A lone tryptophan stands out in the site studied here, among strands rich in small and aliphatic residues and a short, mostly polar loop. The site belongs to an FxLYD domain-containing protein from Bordetella pertussis, and the binder was an antibody Fv. Nothing was tested at the bench: every structure and every effect on binding came from computation.

Target sequence: MTGSLSNQGAKRIGRAWVVFALYDSQGREIGRVKEQSIGPIAPGEIWQIRSTTPQPFERFSAIEIKAE

Starting Fv: VH: EVQLVESGGGLIQPGGSLRLSCSASEFSFSDNIMTWVRQAPGKGLEWVSIIDFGLSPEYADSVKGRFSISRDDSRNTLYLQMNSLRAEDTAVYYCARTPIGFSDVELVSPIDIWGQGTMVTVSS VL: QSALTQPPSASGSPGQSVTISCTGTRSDLGGYDYVSWYQQHPGKAPKLIISENSKRPSGVPARFSGSKSGNRASLTVSGLQTEDEADYYCSSQGPPPLATVFGTGTKVTVL

The predicted pose of the binder on its target:
Amino acid sequence: MTGSLSNQGAKRIGRAWVVFALYDSQGREIGRVKEQSIGPIAPGEIWQIRSTTPQPFERFSAIEIKAE
Amino acid sequence: EVQLVESGGGLIQPGGSLRLSCSASEFSFSDNIMTWVRQAPGKGLEWVSIIDFGLSPEYADSVKGRFSISRDDSRNTLYLQMNSLRAEDTAVYYCARTPIGFSDVELVSPIDIWGQGTMVTVSS
Amino acid sequence: QSALTQPPSASGSPGQSVTISCTGTRSDLGGYDYVSWYQQHPGKAPKLIISENSKRPSGVPARFSGSKSGNRASLTVSGLQTEDEADYYCSSQGPPPLATVFGTGTKVTVL
């Protein structure tokens, strides 16, 4: 699971995270994975999200995206 | 330069189907949220659908159940399958990129790149 | 779906200022407080001119400025020029799955 989130503002972001929901071939939610930035995200910096899970899945969805 | 080029528009009768394509170049297509926005002649902008990196697609109520958005990341192409077309679907359809990120702690996703649009006319 | 409310038209003479309002409710916007503005010349695709309520992308003239207070956002075009004659749309985006709401649009005429 990959994605990119940018700091489009003028202030440093101390921490960011995303929650991915995992779905099977029938569209049922079968798990969740939380991924967190390693460190702060400077203005203009891009957080390259790379998340893995041993659980097989058909689709995933970012259901929560937050920063502090 | 970053470019989005729509194709597949044309004249179709009510009840017909049409598939729009949007070719993307000069950016990491698979890492970006893509959207369709339409504009009926002489009218304002109307959001149609969004698809992002692995999210379930979302649709405006006016097209839900009739339209299907998809993407082929290996071909850098966004699609809109339009079924059961109606006269009110007549519009220019824009393909657009919406990079997602933060401003301070708030999530933002402006539409930063627009295609030139493709015209769909639904008429008897 | 709800649309953000804009005046249908606004006008000014060259060198004057024009301000366009954009109004919505917090419940209609789904918790995101940030507004973008798009300029559209006739027969052309829209162009992003303001993001994050007030931020100008590179290449957008400083005479374009934006602000937001509560559920009301504003775009001001100062030092009005003939090329500013266009349609202007505000937009906001909800939380995931990221549905987008556009404003009703404002036609700016340069007299």

Antibody residues are marked HC (heavy chain) or LC (light chain) and numbered sequentially along each chain. Unmarked residues are the target's.

## Step 1: HC 55 and 99

The first step put threonine in place of HC Leu55, which grazed Phe60, and aspartate in place of HC Pro99, whose backbone hydrogen-bonded to Gln8. The variant was predicted to bind far better, and both mutations were kept.

HC Asp99 retained the backbone bond and added hydrogen bonds to Ser6 and Gln8, while HC Thr55 only brushed Arg59 and Phe60. A carboxylate plausibly suited those polar partners, although the two mutations were not tested separately.

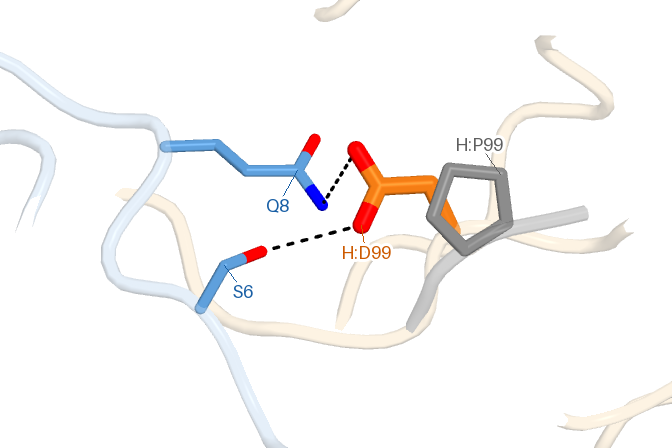
Aspartate in place of HC Pro99 beside Ser6 and Gln8, with the old side chain gray, the new one orange and target residues blue. Throughout, dashed lines are the polar contacts of just the one model drawn; some don't hold up in repeat predictions, and the text doesn't count them.

## Step 2: HC 100 and 101

Valine went in place of HC Ile100, which lay against Leu5 and shared a backbone hydrogen bond with Ser6, and tyrosine in place of HC Gly101, which skimmed Leu5, Ser6 and Gln8. The computed verdict was improvement, and both were carried forward.

The pose shifted. HC Tyr101 rested on Gln8, HC Thr55 and HC Ser56 settled against Phe60, and HC Glu58 hydrogen-bonded to Ser61. These gains may have outweighed HC Val100's looser contact and the loss of HC Asp31's interactions, including a salt bridge to Arg50.

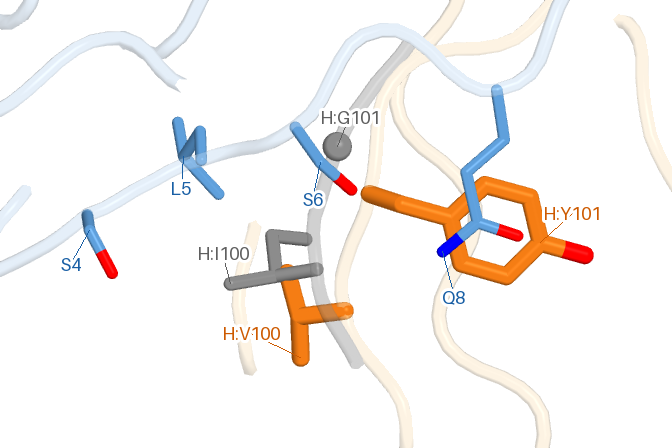
Valine in place of HC Ile100 and tyrosine in place of HC Gly101, with Ser4, Leu5, Ser6 and Gln8.

## Step 3: HC 54 and 101

Next came asparagine in place of HC Gly54, in slight contact with Thr2, Gly3 and Phe60, and isoleucine in place of HC Tyr101, which lay on Gln8. In the model, the pair left the antibody far worse at binding and was dropped.

No reliable pose emerged. Crowding at the former glycine or loss of the ring could each have contributed.

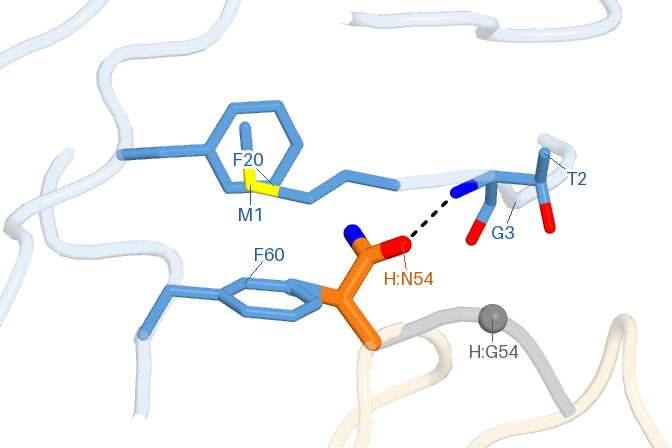
Asparagine in place of HC Gly54, near Thr2, Gly3, Phe20 and Phe60.

## Step 4: HC 56 and LC 97

Leucine was tried in place of HC Ser56, which touched Arg59 and Phe60 and hydrogen-bonded to the latter's backbone. Tyrosine went in place of LC Pro97, which lay along Ala62 to Ile65. Introducing them lowered predicted binding, so neither stayed.

HC Leu56 met Tyr23 and Ser61 instead, without the hydrogen bond. LC Tyr97 touched Ile63 and Ile65 and bonded to the latter's backbone, but HC Thr55 and HC Glu58 lost their hold on Phe60 and Ser61. The bulkier pair probably disturbed the fit along this strand.

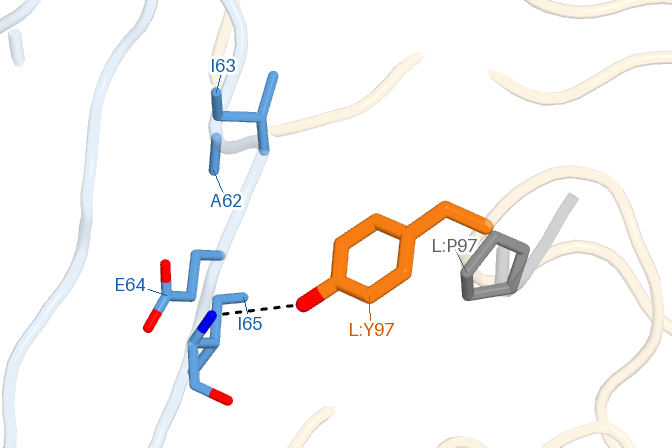
Tyrosine in place of LC Pro97 beside Ala62 to Ile65, with the old binder laid onto the new pose.

## Step 5: HC 101

Aspartate in place of HC Tyr101, the neighbor of Gln8, was the only mutation here. It seemed highly unfavorable to modelled binding and was discarded.

The complex could not be placed with confidence. A short, charged side chain presumably could not replace the ring's broad surface, and it added negative charge to a loop already carrying aspartates.

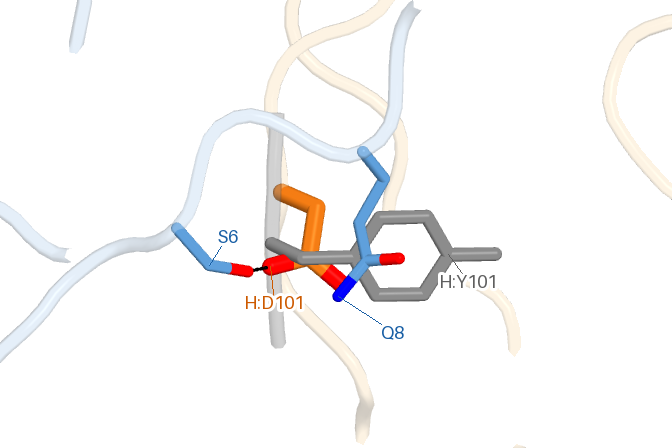
Aspartate in place of HC Tyr101, with Ser6 and Gln8.

## Step 6: HC 58 and LC 96

Serine went in place of HC Glu58, which hydrogen-bonded to Ser61 and the Ala62 backbone, and histidine in place of LC Pro96, which grazed Ala62. This variant was predicted to bind worse and was set aside.

HC Ser58 hardly reached Ser61, while LC His96 took over both hydrogen bonds. Supplying the same bonds from another position apparently did not compensate, for reasons the contacts left unclear.

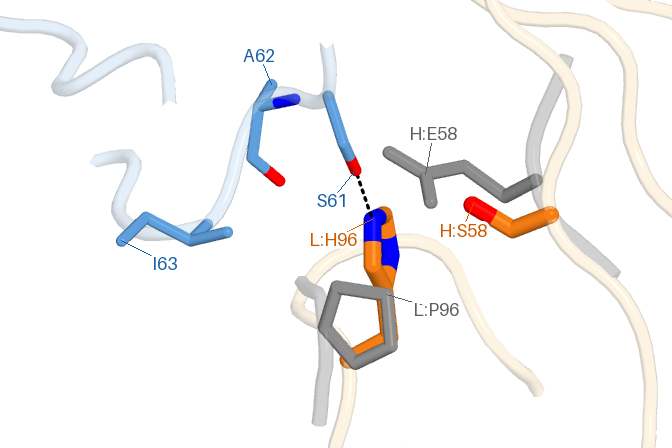
Serine in place of HC Glu58 and histidine in place of LC Pro96, with Ser61, Ala62 and Ile63.

## Step 7: HC 102 and 107

HC Phe102 nestled among Leu5, Ile13, Ala16, Ile65, Lys66 and Ala67, its backbone bonded to those of Ser6 and Gln8. This step put leucine in its place, and glutamate in place of HC Leu107, which touched Ile65. The computed verdict was severe impairment, and the pair was rejected.

No dependable pose was found. Leucine may have underfilled the hydrophobic pocket, and glutamate would have brought a charge against Ile65.

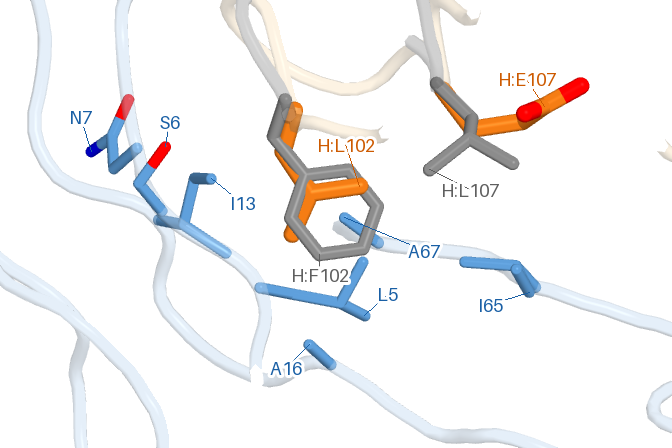
Leucine in place of HC Phe102 and glutamate in place of HC Leu107, with Leu5, Ile13, Ala16, Ile65 and Ala67.

## Step 8: HC 105

Threonine was placed where HC Val105 had rested on Ala67 and Glu68. In the model, it left binding about the same, and valine stayed.

HC Thr105 made the same contacts. The two side chains are nearly alike in shape, so this spot appeared indifferent to a hydroxyl replacing a methyl.

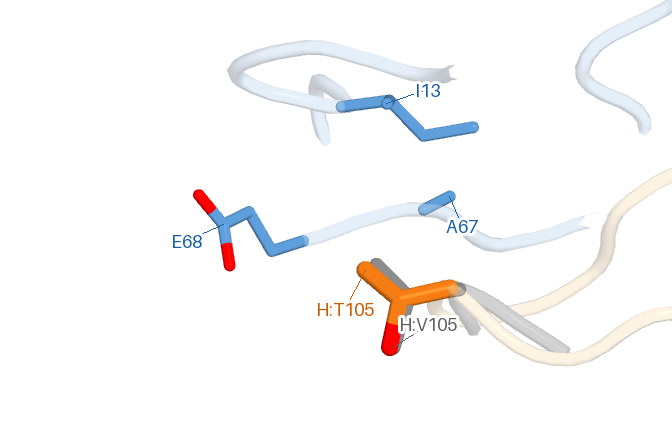
Threonine in place of HC Val105, with Ile13, Ala67 and Glu68.

## Step 9: HC 55 and 102

Valine went in place of HC Thr55, by now against Phe20 and Phe60, and glutamine in place of HC Phe102 in the pocket around Leu5 and Ile13. Introducing them sharply lowered predicted binding, and neither was kept.

The model gave no trustworthy pose. A polar amide would be a poor match for that greasy pocket, though the valine's share was unknown.

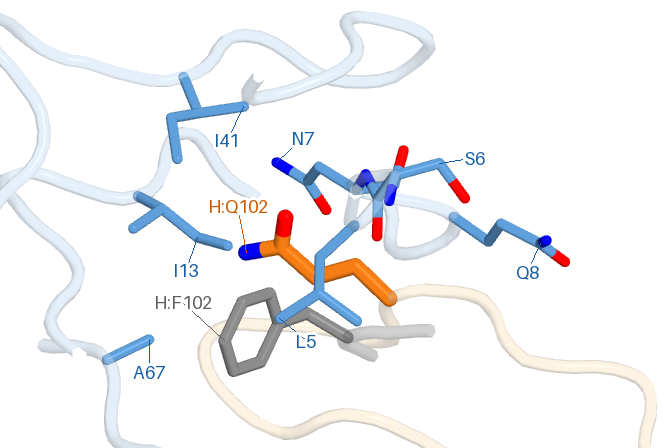
Glutamine in place of HC Phe102 near Leu5, Ile13, Ile41 and Ala67, with the variant laid onto the earlier pose.

## Step 10: HC 101 and 105

Arginine was tried in place of HC Tyr101, on Gln8, with methionine in place of HC Val105, on Ala67 and Glu68. The combination seemed unfavorable to modelled binding and was abandoned.

HC Arg101 still lay on Gln8, whereas HC Met105 traded Ala67 for Ile13. Two long, flexible side chains may have fitted less snugly than those they replaced.

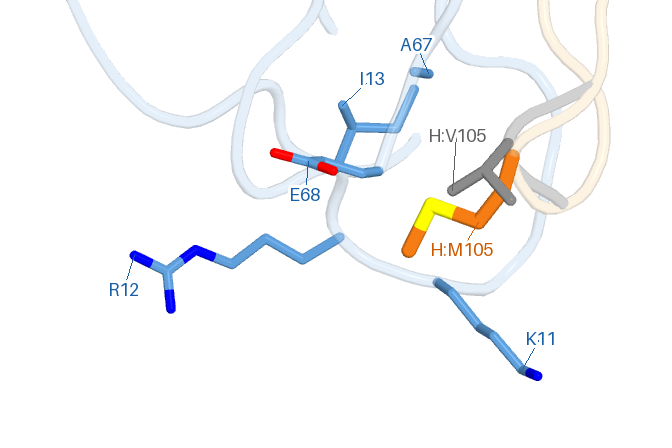
Methionine in place of HC Val105, with Lys11, Ile13, Ala67 and Glu68.

## Step 11: HC 105

This step put proline in place of HC Val105, beside Ala67 and Glu68. The variant was predicted to bind better and became the best design so far.

HC Pro105 kept both contacts, and the adjacent HC Asp104 now touched Gly9 and hydrogen-bonded to the backbones of Ala10 and Lys11, although HC Glu58 lost its bond to Ala62. Proline restricts the backbone, and it probably held CDR-H3 in a shape that presented the aspartate to the target's loop.

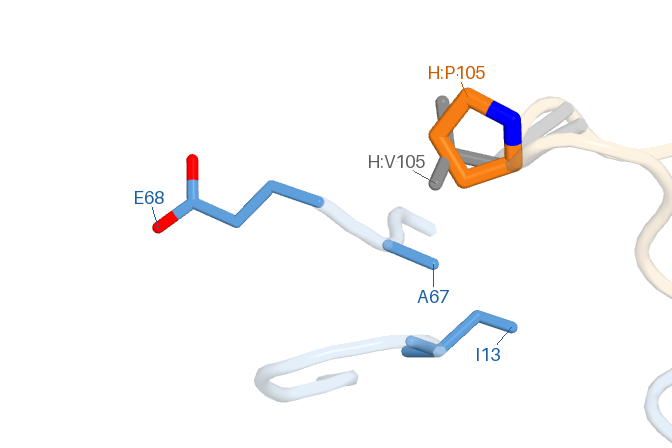
Proline in place of HC Val105, with Ile13, Ala67 and Glu68.

## Step 12: HC 101 and 104

Arginine again went in place of HC Tyr101, on Gln8, now with serine in place of HC Asp104, which held the loop from Gly9 to Lys11. The computed verdict was a large impairment, and both were dropped.

HC Arg101 stayed on Gln8. HC Ser104 kept the backbone bond to Lys11, lost that to Ala10, and reached Asn7 and Ile13. Contacts thus remained plentiful; one possible cost was a more positive CDR-H3 facing a lysine-bearing loop.

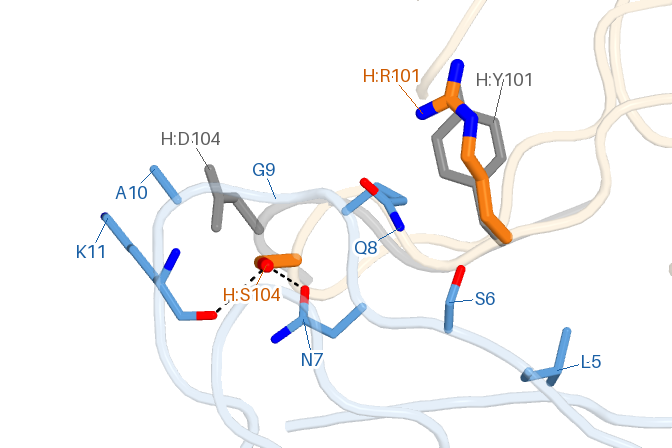
Serine in place of HC Asp104 and arginine in place of HC Tyr101, with Leu5 through Lys11.

## Step 13: HC 58 and LC 29

Histidine went in place of HC Glu58, hydrogen-bonded to Ser61, and serine in place of LC Leu29, which had no lasting target contact. In the model, they left the antibody worse at binding and were not retained.

HC His58 lay against Ser61 and Ala62 and bonded to the Ala62 backbone, but the Ser61 bond was gone, and HC Ser56 left Arg59. LC Ser29 remained out of contact, though it could have altered its own loop.

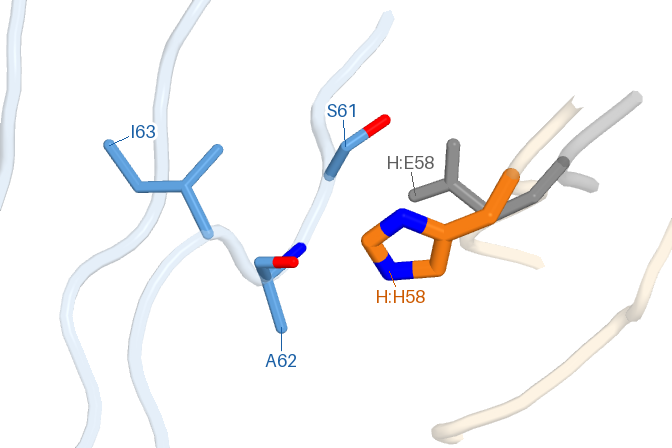
Histidine in place of HC Glu58, with Ser61, Ala62 and Ile63.

## Step 14: HC 100 and 102

Serine in place of HC Val100, now against Leu5, accompanied leucine in place of HC Phe102, the pocket's occupant. Introducing them greatly lowered predicted binding, so both were discarded.

No credible pose remained. Both mutations removed nonpolar surface next to Leu5, which likely weakened the center of the interface.

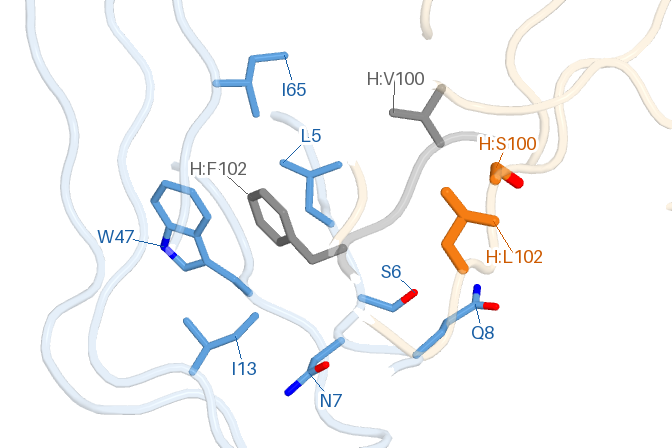
Leucine in place of HC Phe102 and serine in place of HC Val100 near Leu5, Ile13, Trp47 and Ile65, with the variant laid onto the earlier pose.

## Step 15: HC 103 and 107

Tyrosine went in place of HC Ser103, which skimmed Gln8 and Gly9, and isoleucine in place of HC Leu107, on Ile65. The pair seemed strongly unfavorable to modelled binding and was rejected.

The pose was too uncertain to read. The ring may have lacked room beside the target's loop, or isoleucine's branching may have distorted CDR-H3.

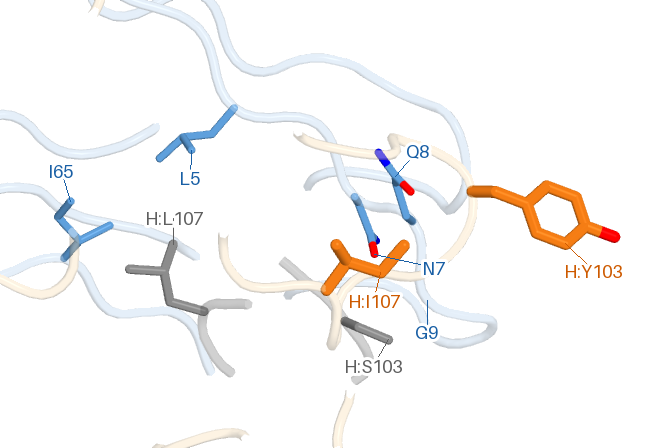
Tyrosine in place of HC Ser103 and isoleucine in place of HC Leu107 near Gln8, Gly9 and Ile65, with the variant laid onto the earlier pose.

## Step 16: LC 97

Histidine alone was tried in place of LC Pro97, which lay along Ile63, Glu64 and Ile65. This variant was predicted to bind worse, and proline stayed.

LC His97 touched only Ile65. Proline's compact, rigid ring seemed the better match for the strand.

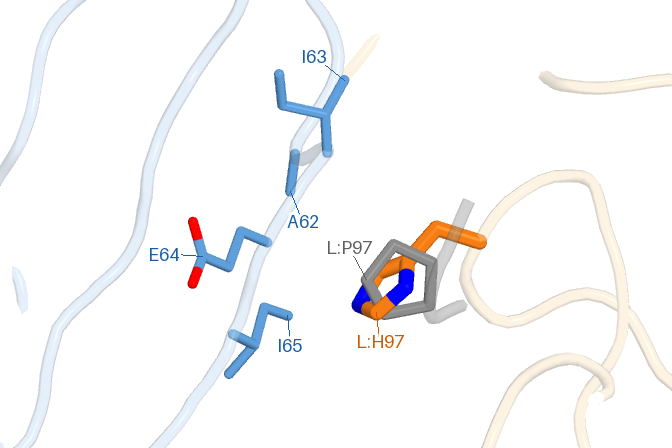
Histidine in place of LC Pro97, with Ala62 to Ile65.

## Step 17: HC 103 and LC 97

Aspartate went in place of HC Ser103, at the edge of Gln8 and Gly9, and alanine in place of LC Pro97, along Ile63 to Ile65. The computed verdict was marked impairment, and neither was carried forward.

HC Asp103 made the same faint contacts, while LC Ala97 lost Ile65. So small a change in contacts did not explain so large a fall; a looser CDR-L3 or adjacent negative charges in CDR-H3 were possibilities.

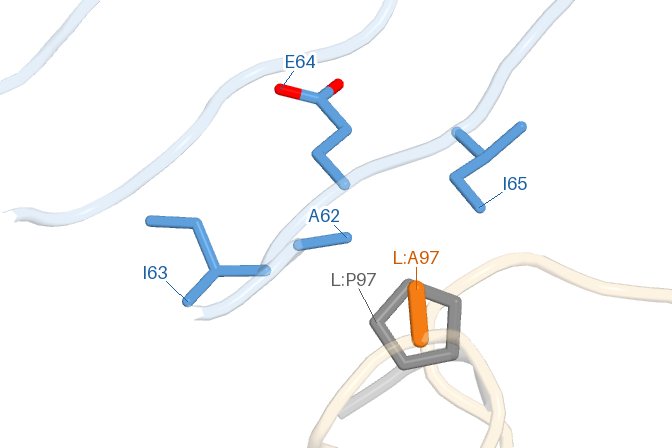
Alanine in place of LC Pro97, with Ala62 to Ile65.

## Step 18: HC 58 and LC 96

Arginine went in place of HC Glu58, the hydrogen-bond partner of Ser61, and phenylalanine in place of LC Pro96, which brushed Ser61 and Ala62. In the model, the pair left the antibody worse at binding and was set aside.

HC Arg58 touched Ser61 but bonded to the Ala62 backbone instead, LC Phe96 found no stable contact, and HC Ser56 lost Arg59. Like the other replacements of HC Glu58, this one gave up the position's bond to Ser61, a plausible common cost.

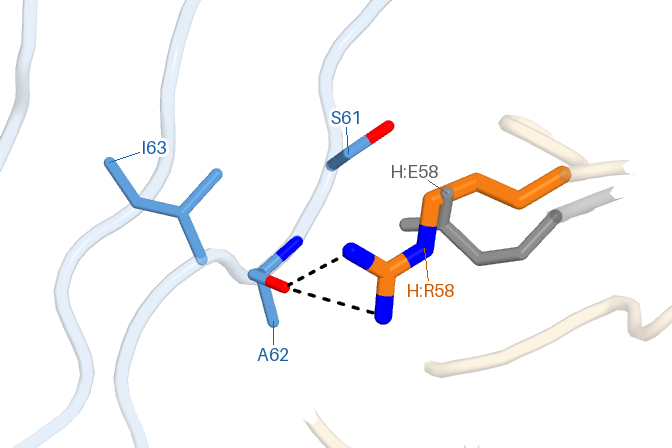
Arginine in place of HC Glu58, with Ser61, Ala62 and Ile63.

## What the target wants

The best design overall came from step 11 and carried HC Thr55, Asp99, Val100, Tyr101 and Pro105, with the LC unchanged. It was predicted to bind far better than the starting Fv, through a confidently modelled interface.

Final Fv: VH: EVQLVESGGGLIQPGGSLRLSCSASEFSFSDNIMTWVRQAPGKGLEWVSIIDFGTSPEYADSVKGRFSISRDDSRNTLYLQMNSLRAEDTAVYYCARTDVYFSDPELVSPIDIWGQGTMVTVSS VL: QSALTQPPSASGSPGQSVTISCTGTRSDLGGYDYVSWYQQHPGKAPKLIISENSKRPSGVPARFSGSKSGNRASLTVSGLQTEDEADYYCSSQGPPPLATVFGTGTKVTVL

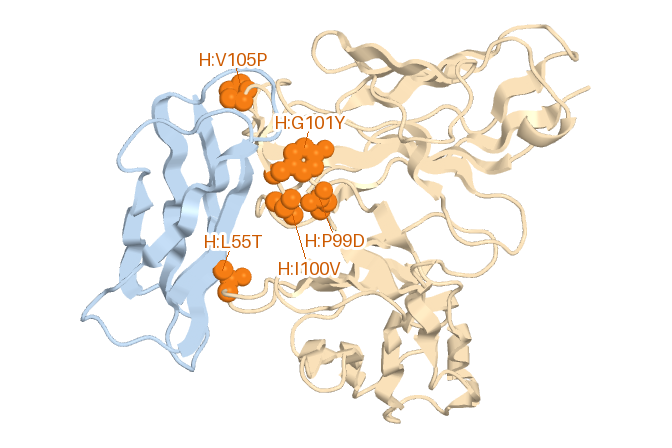
The final complex, with the target pale blue, the binder pale orange and side chains that differ from the start as orange spheres.

The predictions favored an interface centered on CDR-H3. HC Phe102 filled the pocket lined by Leu5, Ile13, Ala16 and Ile65, flanked by aliphatic side chains at HC 100 and HC 107. The target's loop suited tyrosine at HC 101 against Gln8, a small neutral residue at HC 103, and aspartate at HC 104 for the Ala10 and Lys11 backbone, with proline beside it at HC 105. Aspartate at HC 99 arrived with a large predicted gain, though it was not among the main final contacts.

Along Arg59 to Ile65, the predictions favored small hydroxyl-bearing residues at HC 55 and HC 56, glutamate at HC 58 for Ser61, and proline at LC 97.

They argued against smaller or polar residues in the pocket, charge at HC 101, and added bulk along that strand. The firmest lessons were the single mutations at HC 101, HC 105 and LC 97, since the others rested on paired changes.